The target is an SH3 domain-containing protein from Gammaproteobacteria.

Target sequence: MSDVSVVRGHKSDYPNPVSFEVGDRLLVGEQDTEYAGWVSITDPQGLVGWAPLDYIELADDGASGIALKPYSARELDVEPGERLTFKYEHCQWCWVEHKTRGAGWVPRECLGKA

Starting antibody Fv, numbered sequentially along each chain: VH: EVQLVESGGGLVKPGGSLRLSCAASGFTISESSMSWVRQTPEKRLEWVATILKRSGATYFPDSVQGRFTISRDNAKNSLYLQMNSLRAEDTAVYYCARGGLLSYKNAKDSWGQGTTVTVSS VL: DIVMTQTPLSLSVTPGQPASISCKSSQSLDLGNVKTFLNWYLQKPGQSPQLLIYLASNRYSGVPDRFSGSGSGTDFTLKISRVEAEDVGVYYCLQTLQFPYTFGGGTKVEIK

Modelled complex:
């Protein structure tokens, strides 16, 4: 586990990130064509966004699911040269932590070795 | 033919334990989410536990959380409910339900006939 | 927890006449204005519950078309267009939007 550095900037397009807790019902839509392993969901508040497919057990109706893990779609806005703590990666996105701005998702392609 | 047969009910003192079994036939238990639902003497229905088919994740209401455990044994094609620290309000007929209250297609919502648990001094 | 309230507590119906059962939830059962997580069950005398209607308005496999469900948000109705002797029992609504899943208190339907 190591520090990573930002090599390409990233800004979120989603000002109201979806979130869910274990056991929440979700609507589950299409998978992302750009990043495999991510799926469109509607969260309990009615917000639409992307979530890891592995965090969801699909129901038999093919359109809804049950949340298996807590999740936030919060992305972290980053600029080249910033240092972040890498936590884990899911399907080409990394959950990273900034010392003072909290944690969020950043595309793996935006990160390099520290 | 799909059948669910509950067993293991009986009379038990408060604070005691029981293990309920639900033997499934006519389908493979690991291919279905499963739930336990109980019916009180007042005829109220209460959801008690769910185990999801793919992940095996389990969920319980607060009234039984920490006291009850749901599990399945795929080799025996059976579902279990371990009930510990039993209370008078746990007195009910306990049903196992195929589909876990979550499956609607192809007649996959099946309930057993129930097994009676009585918690009494 | 979502509270489910059924009315009436009991109905006595002449055979061949319609019946209507109301179920109200303490919060909306809709998700994304697309799905409504409300089911109806019938428990006939001496039997376990059986599913009649899922997702507010869809008849379960093998359920006669005299049964219909309607409603969204917090207000739901189960209708039986012509009650038959085999329809007697206790009807329950259930929400499956969020844990804990909760049932209504039941509506007993009898034949006059």
């Amino acid at each position: 586990m190591s520090d990573v550095s930002v090599v390409r900037g990233h800004k979120s397009d989603y000002p109201n990130p979806v979130s869910f807790e274990v056991g929440d019902r979700l609507l589950v839509g299409e998978q992302d064509t750009e990043y495999a392993g991510w799926v469109s969901i509607t969260d309990p508040q009615g917000l639409v966004g992307w979530a890891p497919l592995d965090y969801i057990e699909l129901a038999d109706d093919g359109a809804s699911g049950i949340a298996l893990k807590p999740y936030s779609a919060r992305e972290l806005d980053v600029e080249p040269g910033e240092r972040l703590t890498f936590k884990y990666e899911h399907c080409q996105w990394c959950w990273v932590e900034h010392k003072t701005r909290g944690a969020g998702w950043v595309p793996r392609e935006c990160l390099g070795k520290a | 033919e799909v059948q669910l047969v509950e067993s293991g009910g009986g009379l038990v003192k408060p604070g005691g334990s029981l293990r309920l079994s639900c033997a499934a036939s006519g389908f493979t238990i690991s291919e279905s989410s499963m739930s336990w639902v109980r019916q009180t003497p007042e005829k109220r229905l209460e959801w008690v536990a769910t185990i999801l088919k793919r992940s095996g994740a389990t969920y319980f209401p607060d009234s039984v959380q920490g006291r009850f455990t749901i599990s399945r044994d795929n080799a025996k094609n059976s579902l279990y409910l371990q009930m510990n620290s039993l209370r008078a309000e746990d007195t009910a007929v306990y049903y196992c339900a195929r589909g876990g209250l979550l499956s609607y297609k192809n007649a996959k919502d099946s309930w057993g006939q129930g097994t009676t648990v009585t918690v009494s001094s | 927890d979502i509270v489910m309230t059924q009315t009436p507590l009991s109905l006595s119906v002449t055979p061949g006449q319609p019946a209507s059962i109301s179920c109200k939830s303490s919060q909306s059962l809709d998700l994304g204005n697309v799905k409504t997580f409300l089911n109806w069950y019938l428990q006939k005398p001496g039997q376990s519950p059986q599913l009649l209607i899922y997702l507010a308005s869809n008849r379960y496999s093998g359920v006669p078309d005299r049964f219909s469900g309607s409603g969204s948000g917090t207000d739901f109705t189960l209708k039986i267009s012509r009650v038959e002797a085999e329809d007697v029992g206790v009807y329950y609504c259930l929400q499956t939007l969020q844990f804990p899943y909760t049932f209504g208190g039941g509506t007993k339907v009898e034949i006059k």

All structures and outcomes here come from computation, and no affinity has been measured.

## Mutant 1

Replacing heavy-chain Tyr59 with Arg and Ser103 with Asn lowers predicted affinity relative to the parent, here the starting design. In CDR-H2, Tyr59 rests against target Val22 and hydrogen-bonds to the Ala67 backbone; Arg keeps only the packing. In CDR-H3, Ser103 hydrogen-bonds to target Asp60, which Asn merely grazes. Either lost bond could explain the decline.

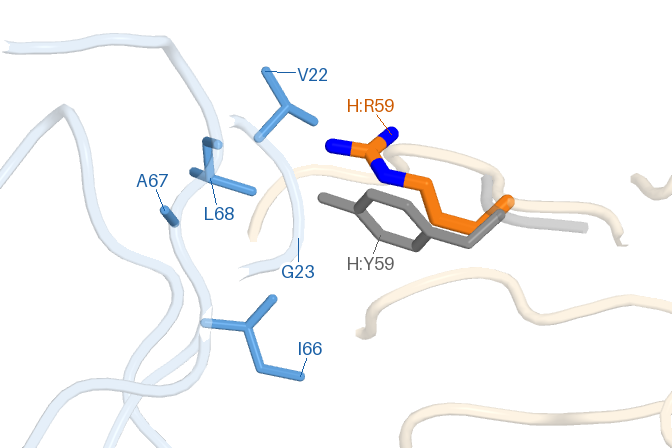
Heavy-chain Tyr59 to Arg near target Val22 and Ala67, with the old side chain gray, the new one orange and target residues blue. In every panel, a dashed line is a polar contact in that particular model; only those that persist from model to model count as bonds in the text.

## Mutant 2

Heavy-chain Ser55 to Asn and Leu102 to Phe, with light-chain Leu97 to Pro and Tyr101 to Glu, give a much weaker predicted binder. No reliable pose emerges, so only the parent's contacts offer clues. Ser55 hydrogen-bonds to target Glu57 through backbone and side chain, an arrangement Asn may disturb. The other positions are peripheral, although proline could reshape CDR-L3.

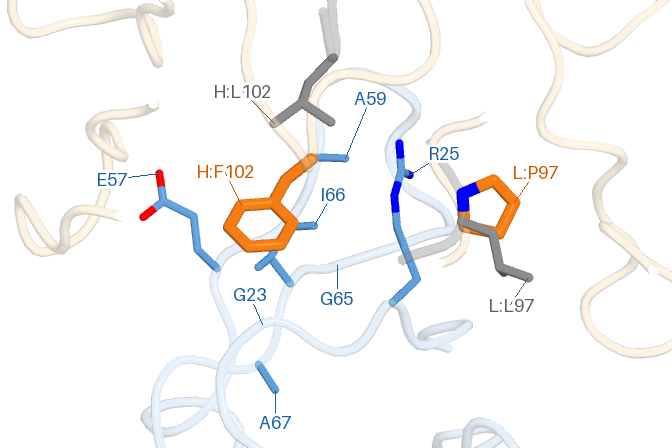
Heavy-chain Leu102 to Phe and light-chain Leu97 to Pro, overlaid on the parent's pose near target Arg25 and Ile66.

## Mutant 3

With heavy-chain Arg54 to His, Ser103 to His and Lys105 to Arg, plus light-chain Gly32 to Val, predicted affinity falls steeply. In the parent, Arg54 lies against target Glu57 and bonds to it through the backbone. Histidine there gives up most of the positive charge, while at 103 it may be too bulky beside target Asp60. The mutant's placement is too uncertain to test either idea.

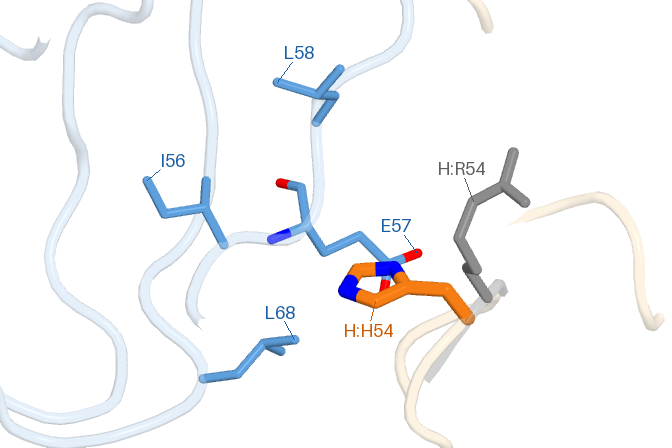
Heavy-chain Arg54 to His, overlaid on the parent's pose beside target Glu57 and Leu58.

## Mutant 4

Heavy-chain Leu102 to Lys and light-chain Leu97 to Asp are expected to make a far weaker binder. Both leucines only brush target Arg25, and the mutant has no dependable pose, so contacts do not explain the loss. Charges may be poorly tolerated within these CDR3 loops.

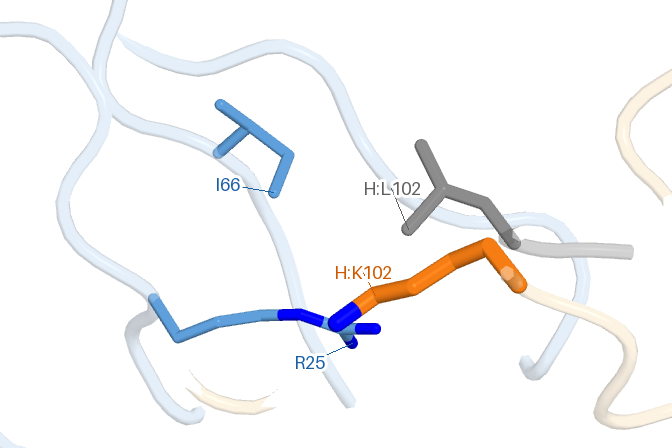
Heavy-chain Leu102 to Lys, overlaid on the parent's pose near target Arg25 and Ile66.

## Mutant 5

When heavy-chain Leu52 becomes Ser and light-chain Thr96 becomes Val, predicted affinity drops sharply. Leu52 packs against target Glu57 and Ile66, a surface serine is probably too small to cover. Thr96 hydrogen-bonds to target Arg25, and valine has its shape but no hydroxyl. With no credible pose, these explanations remain tentative.

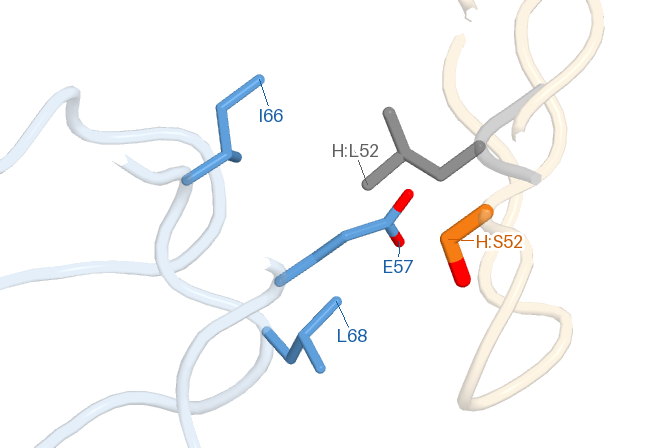
Heavy-chain Leu52 to Ser beside target Glu57, Ile66 and Leu68.

## Mutant 6

Heavy-chain Ser103 to Arg with light-chain Leu97 to Thr yields a much weaker predicted binder, with no settled pose. Arginine could in principle pair with target Asp60, but may not fit where the small serine makes its hydrogen bond. A contribution from Thr97 cannot be excluded.

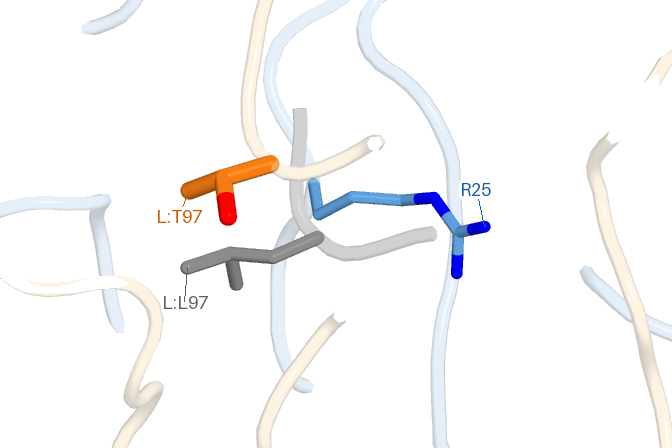
Light-chain Leu97 to Thr beside target Arg25.

## Mutant 7

Combining heavy-chain Ser103 to Lys with light-chain Gly32 to Ile, Leu97 to Ile and Phe99 to Met greatly reduces predicted affinity. The parent's Phe99 lies on target Gly23, and Gly32 skims target Leu27 and Thr42; the new contacts cannot be modelled reliably. Every larger residue tried at 103 accompanies a decline, suggesting limited room, though none is tested alone.

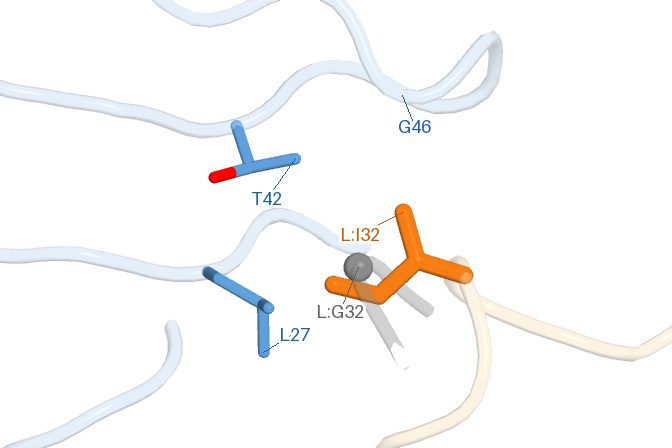
Light-chain Gly32 to Ile near target Leu27, Thr42 and Gly46.

## Mutant 8

Heavy-chain Leu52 to Trp and Tyr59 to Ile, with light-chain Leu31 to Trp and Lys35 to Trp, send predicted affinity far below the parent's. In CDR-L1, Leu31 nestles among target Arg25, Leu26, Leu27 and Pro44, while Lys35 leans on Leu27. The tryptophans may crowd surfaces that are already covered, and Ile59 lacks tyrosine's hydroxyl. No convincing pose is found.

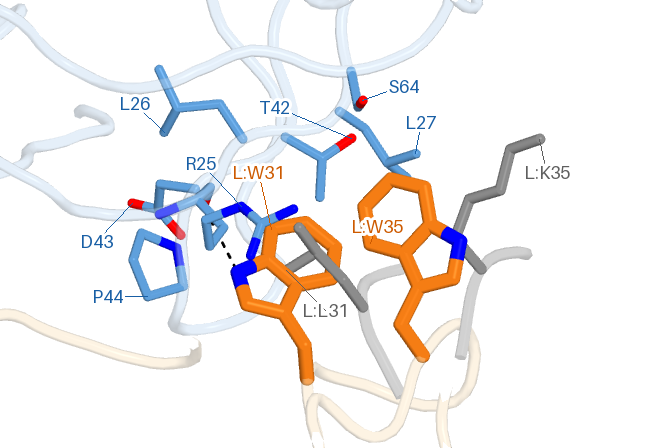
Light-chain Leu31 to Trp and Lys35 to Trp around target Arg25, Leu27 and Pro44.

## Mutant 9

The mutant with heavy-chain Lys53 to Ile, Ser55 to Leu and Lys105 to Arg, plus light-chain Tyr101 to Arg, is expected to bind much more weakly. Its pose is unresolved, but Ile cannot reproduce the salt bridge from Lys53 to target Asp60, nor Leu the side-chain hydrogen bond from Ser55 to target Glu57. This acidic stretch probably needs polar partners.

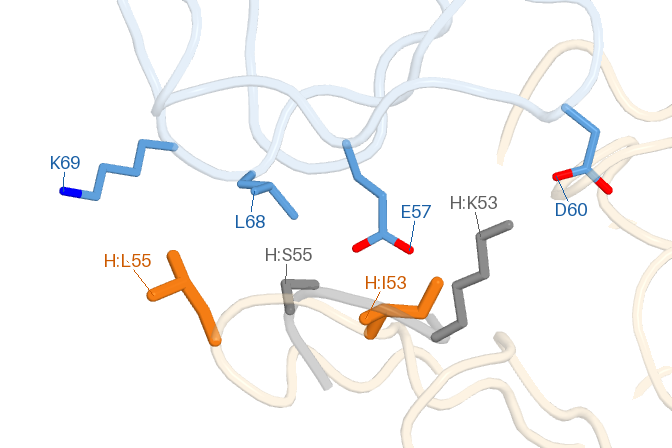
Heavy-chain Ser55 to Leu and Lys53 to Ile near target Glu57, Asp60 and Leu68.

## Mutant 10

With heavy-chain Tyr104 to Asp and light-chain Thr96 to Asn, predicted affinity rises. Tyr104 scarcely reaches target Arg25, whereas Asp104 hydrogen-bonds to the target's Asp60 backbone and packs against Asp61, despite the nearby like charges. Asn96 keeps the backbone bond to Arg25 but loses threonine's side-chain bond.

Elsewhere, light-chain Lys35 gains a salt bridge to target Asp61, and heavy-chain Arg54 bonds to the target's Leu58 backbone. Closer engagement of the acidic loop plausibly drives the gain, although neither replacement is isolated. This mutant becomes the parent.

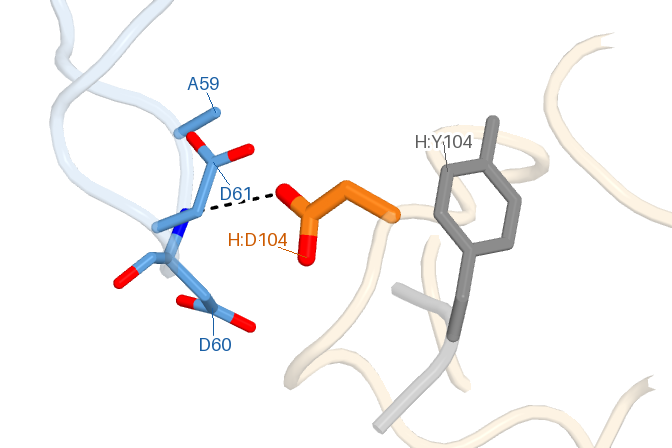
Heavy-chain Tyr104 to Asp beside target Ala59, Asp60 and Asp61, with the old binder overlaid on the new pose.

## Mutant 11

Heavy-chain Asp104 to Glu, with light-chain Gly32 to Lys, Phe99 to Met and Tyr101 to Leu, gives a weaker predicted binder. The longer Glu trades the bond to the target's Asp60 backbone for a salt bridge to Arg25 and a hydrogen bond to Ser64. Lys32 reaches target Thr42 and Gly46, Met99 still covers Gly23, and Leu101 makes no lasting contact. Heavy-chain Lys53 also loses its backbone bond to target Glu57. The new contacts apparently fail to repay these losses.

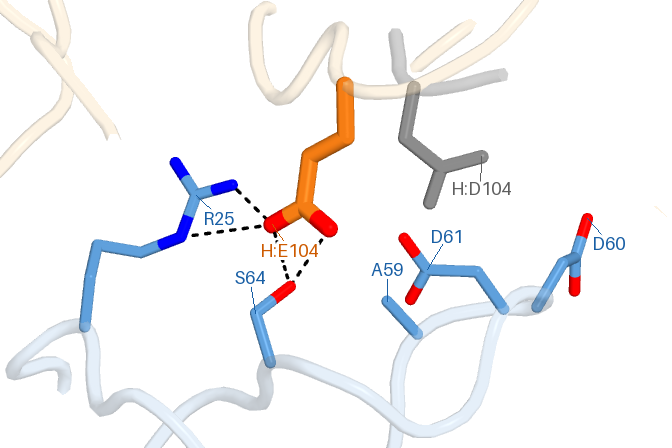
Heavy-chain Asp104 to Glu among target Arg25, Asp60, Asp61 and Ser64.

## Mutant 12

Replacing heavy-chain Leu101 with Val and Leu102 with Tyr, and light-chain Leu31 with Tyr and Leu97 with Gln, cuts predicted affinity severely. In this parent, Leu102 packs against target Ile66, Leu97 against Arg25, and Leu31 against the patch around Leu27. Larger or more polar side chains may spoil that fit, but no trustworthy pose is available to show it.

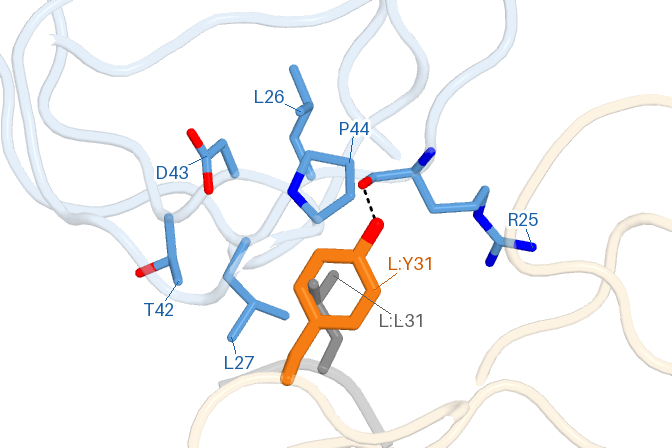
Light-chain Leu31 to Tyr near target Arg25, Leu26, Leu27 and Pro44.

## Mutant 13

After heavy-chain Asp104 to Asn and light-chain Leu31 to Phe, predicted affinity falls a long way. Asn104 loses the bond to the target's Asp60 backbone, so removing the like charge brings no evident benefit. Phe31 keeps leucine's contacts and adds target Asp43, yet heavy-chain Lys53 and Arg54 lose their bonds to target Glu57 and Leu58, respectively. Either replacement may shift the antibody's seating.

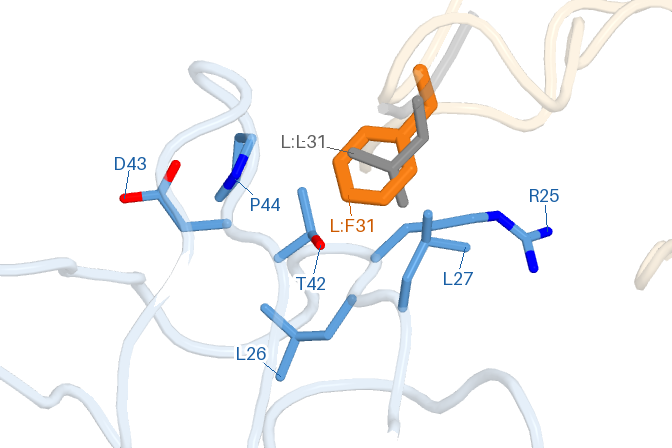
Light-chain Leu31 to Phe near target Leu27, Asp43 and Pro44.

## Mutant 14

Heavy-chain Ala107 to Gly, with light-chain Asn33 to Gly, Val34 to Lys and Lys35 to Glu, is expected to make a stronger binder. Neither glycine contacts the target appreciably. Lys34 and Glu35 both still pack on target Leu27, but position 35 gives up its salt bridge to Asp61 and its contacts with Ala63 and Ser64.

Meanwhile, heavy-chain Asp104 gains a bond to the target's Asp61 backbone and Tyr59 reaches Ile66, though Arg54 releases Leu58. The benefit may therefore be indirect, perhaps through loop adjustments that the glycines allow. All four replacements are kept.

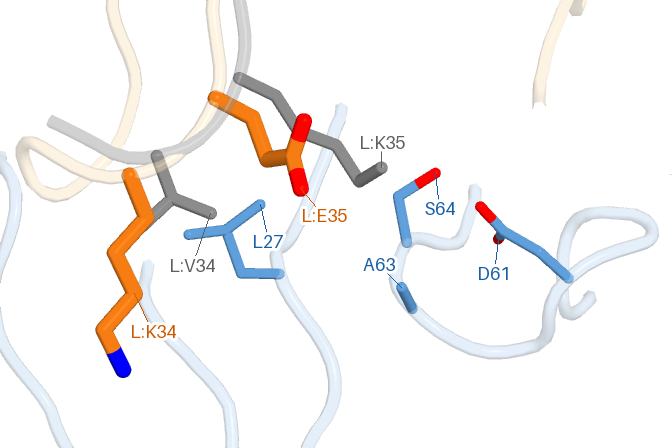
Light-chain Lys35 to Glu and Val34 to Lys near target Leu27, Asp61 and Ser64.

## What the predictions favor

The best design is mutant 14, which also carries the replacements of mutant 10. Its predicted affinity is far above the starting design's, and its interface is modelled with moderate confidence.

Final sequence: VH: EVQLVESGGGLVKPGGSLRLSCAASGFTISESSMSWVRQTPEKRLEWVATILKRSGATYFPDSVQGRFTISRDNAKNSLYLQMNSLRAEDTAVYYCARGGLLSDKNGKDSWGQGTTVTVSS VL: DIVMTQTPLSLSVTPGQPASISCKSSQSLDLGGKETFLNWYLQKPGQSPQLLIYLASNRYSGVPDRFSGSGSGTDFTLKISRVEAEDVGVYYCLQNLQFPYTFGGGTKVEIK

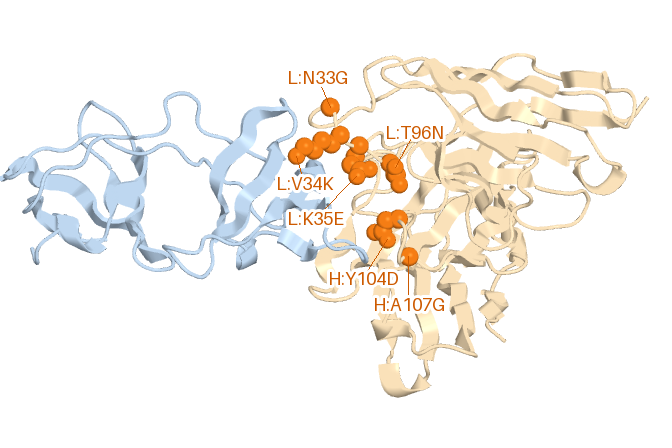
The final complex, with the target pale blue, the binder pale orange and side chains that differ from the start as orange spheres.

Along the target's Glu57 to Asp61 stretch, the predictions favor polar partners: heavy-chain Lys53 for the Asp60 salt bridge, Arg54 and Ser55 against Glu57, and a small Ser at 103. Asp is preferred at heavy-chain 104, where it joins Asn106 in bonding to the loop's backbone.

Nonpolar surfaces appear to suit leucine, with heavy-chain Leu52 and Leu102 on target Ile66 and light-chain Leu31 between Leu27 and Pro44. Heavy-chain Tyr59 adds packing and a bond to the target's Ala67 backbone. Target Arg25 is held by light-chain Asn96, Tyr101, Leu97 and Phe37, while light-chain 34 and 35 accept charged residues beside Leu27.

The predictions disfavor aromatic residues at light-chain 31, larger residues at heavy-chain 103, and the loss of polar groups in CDR-H2. Because every mutant combines replacements, these preferences for single positions remain inferences.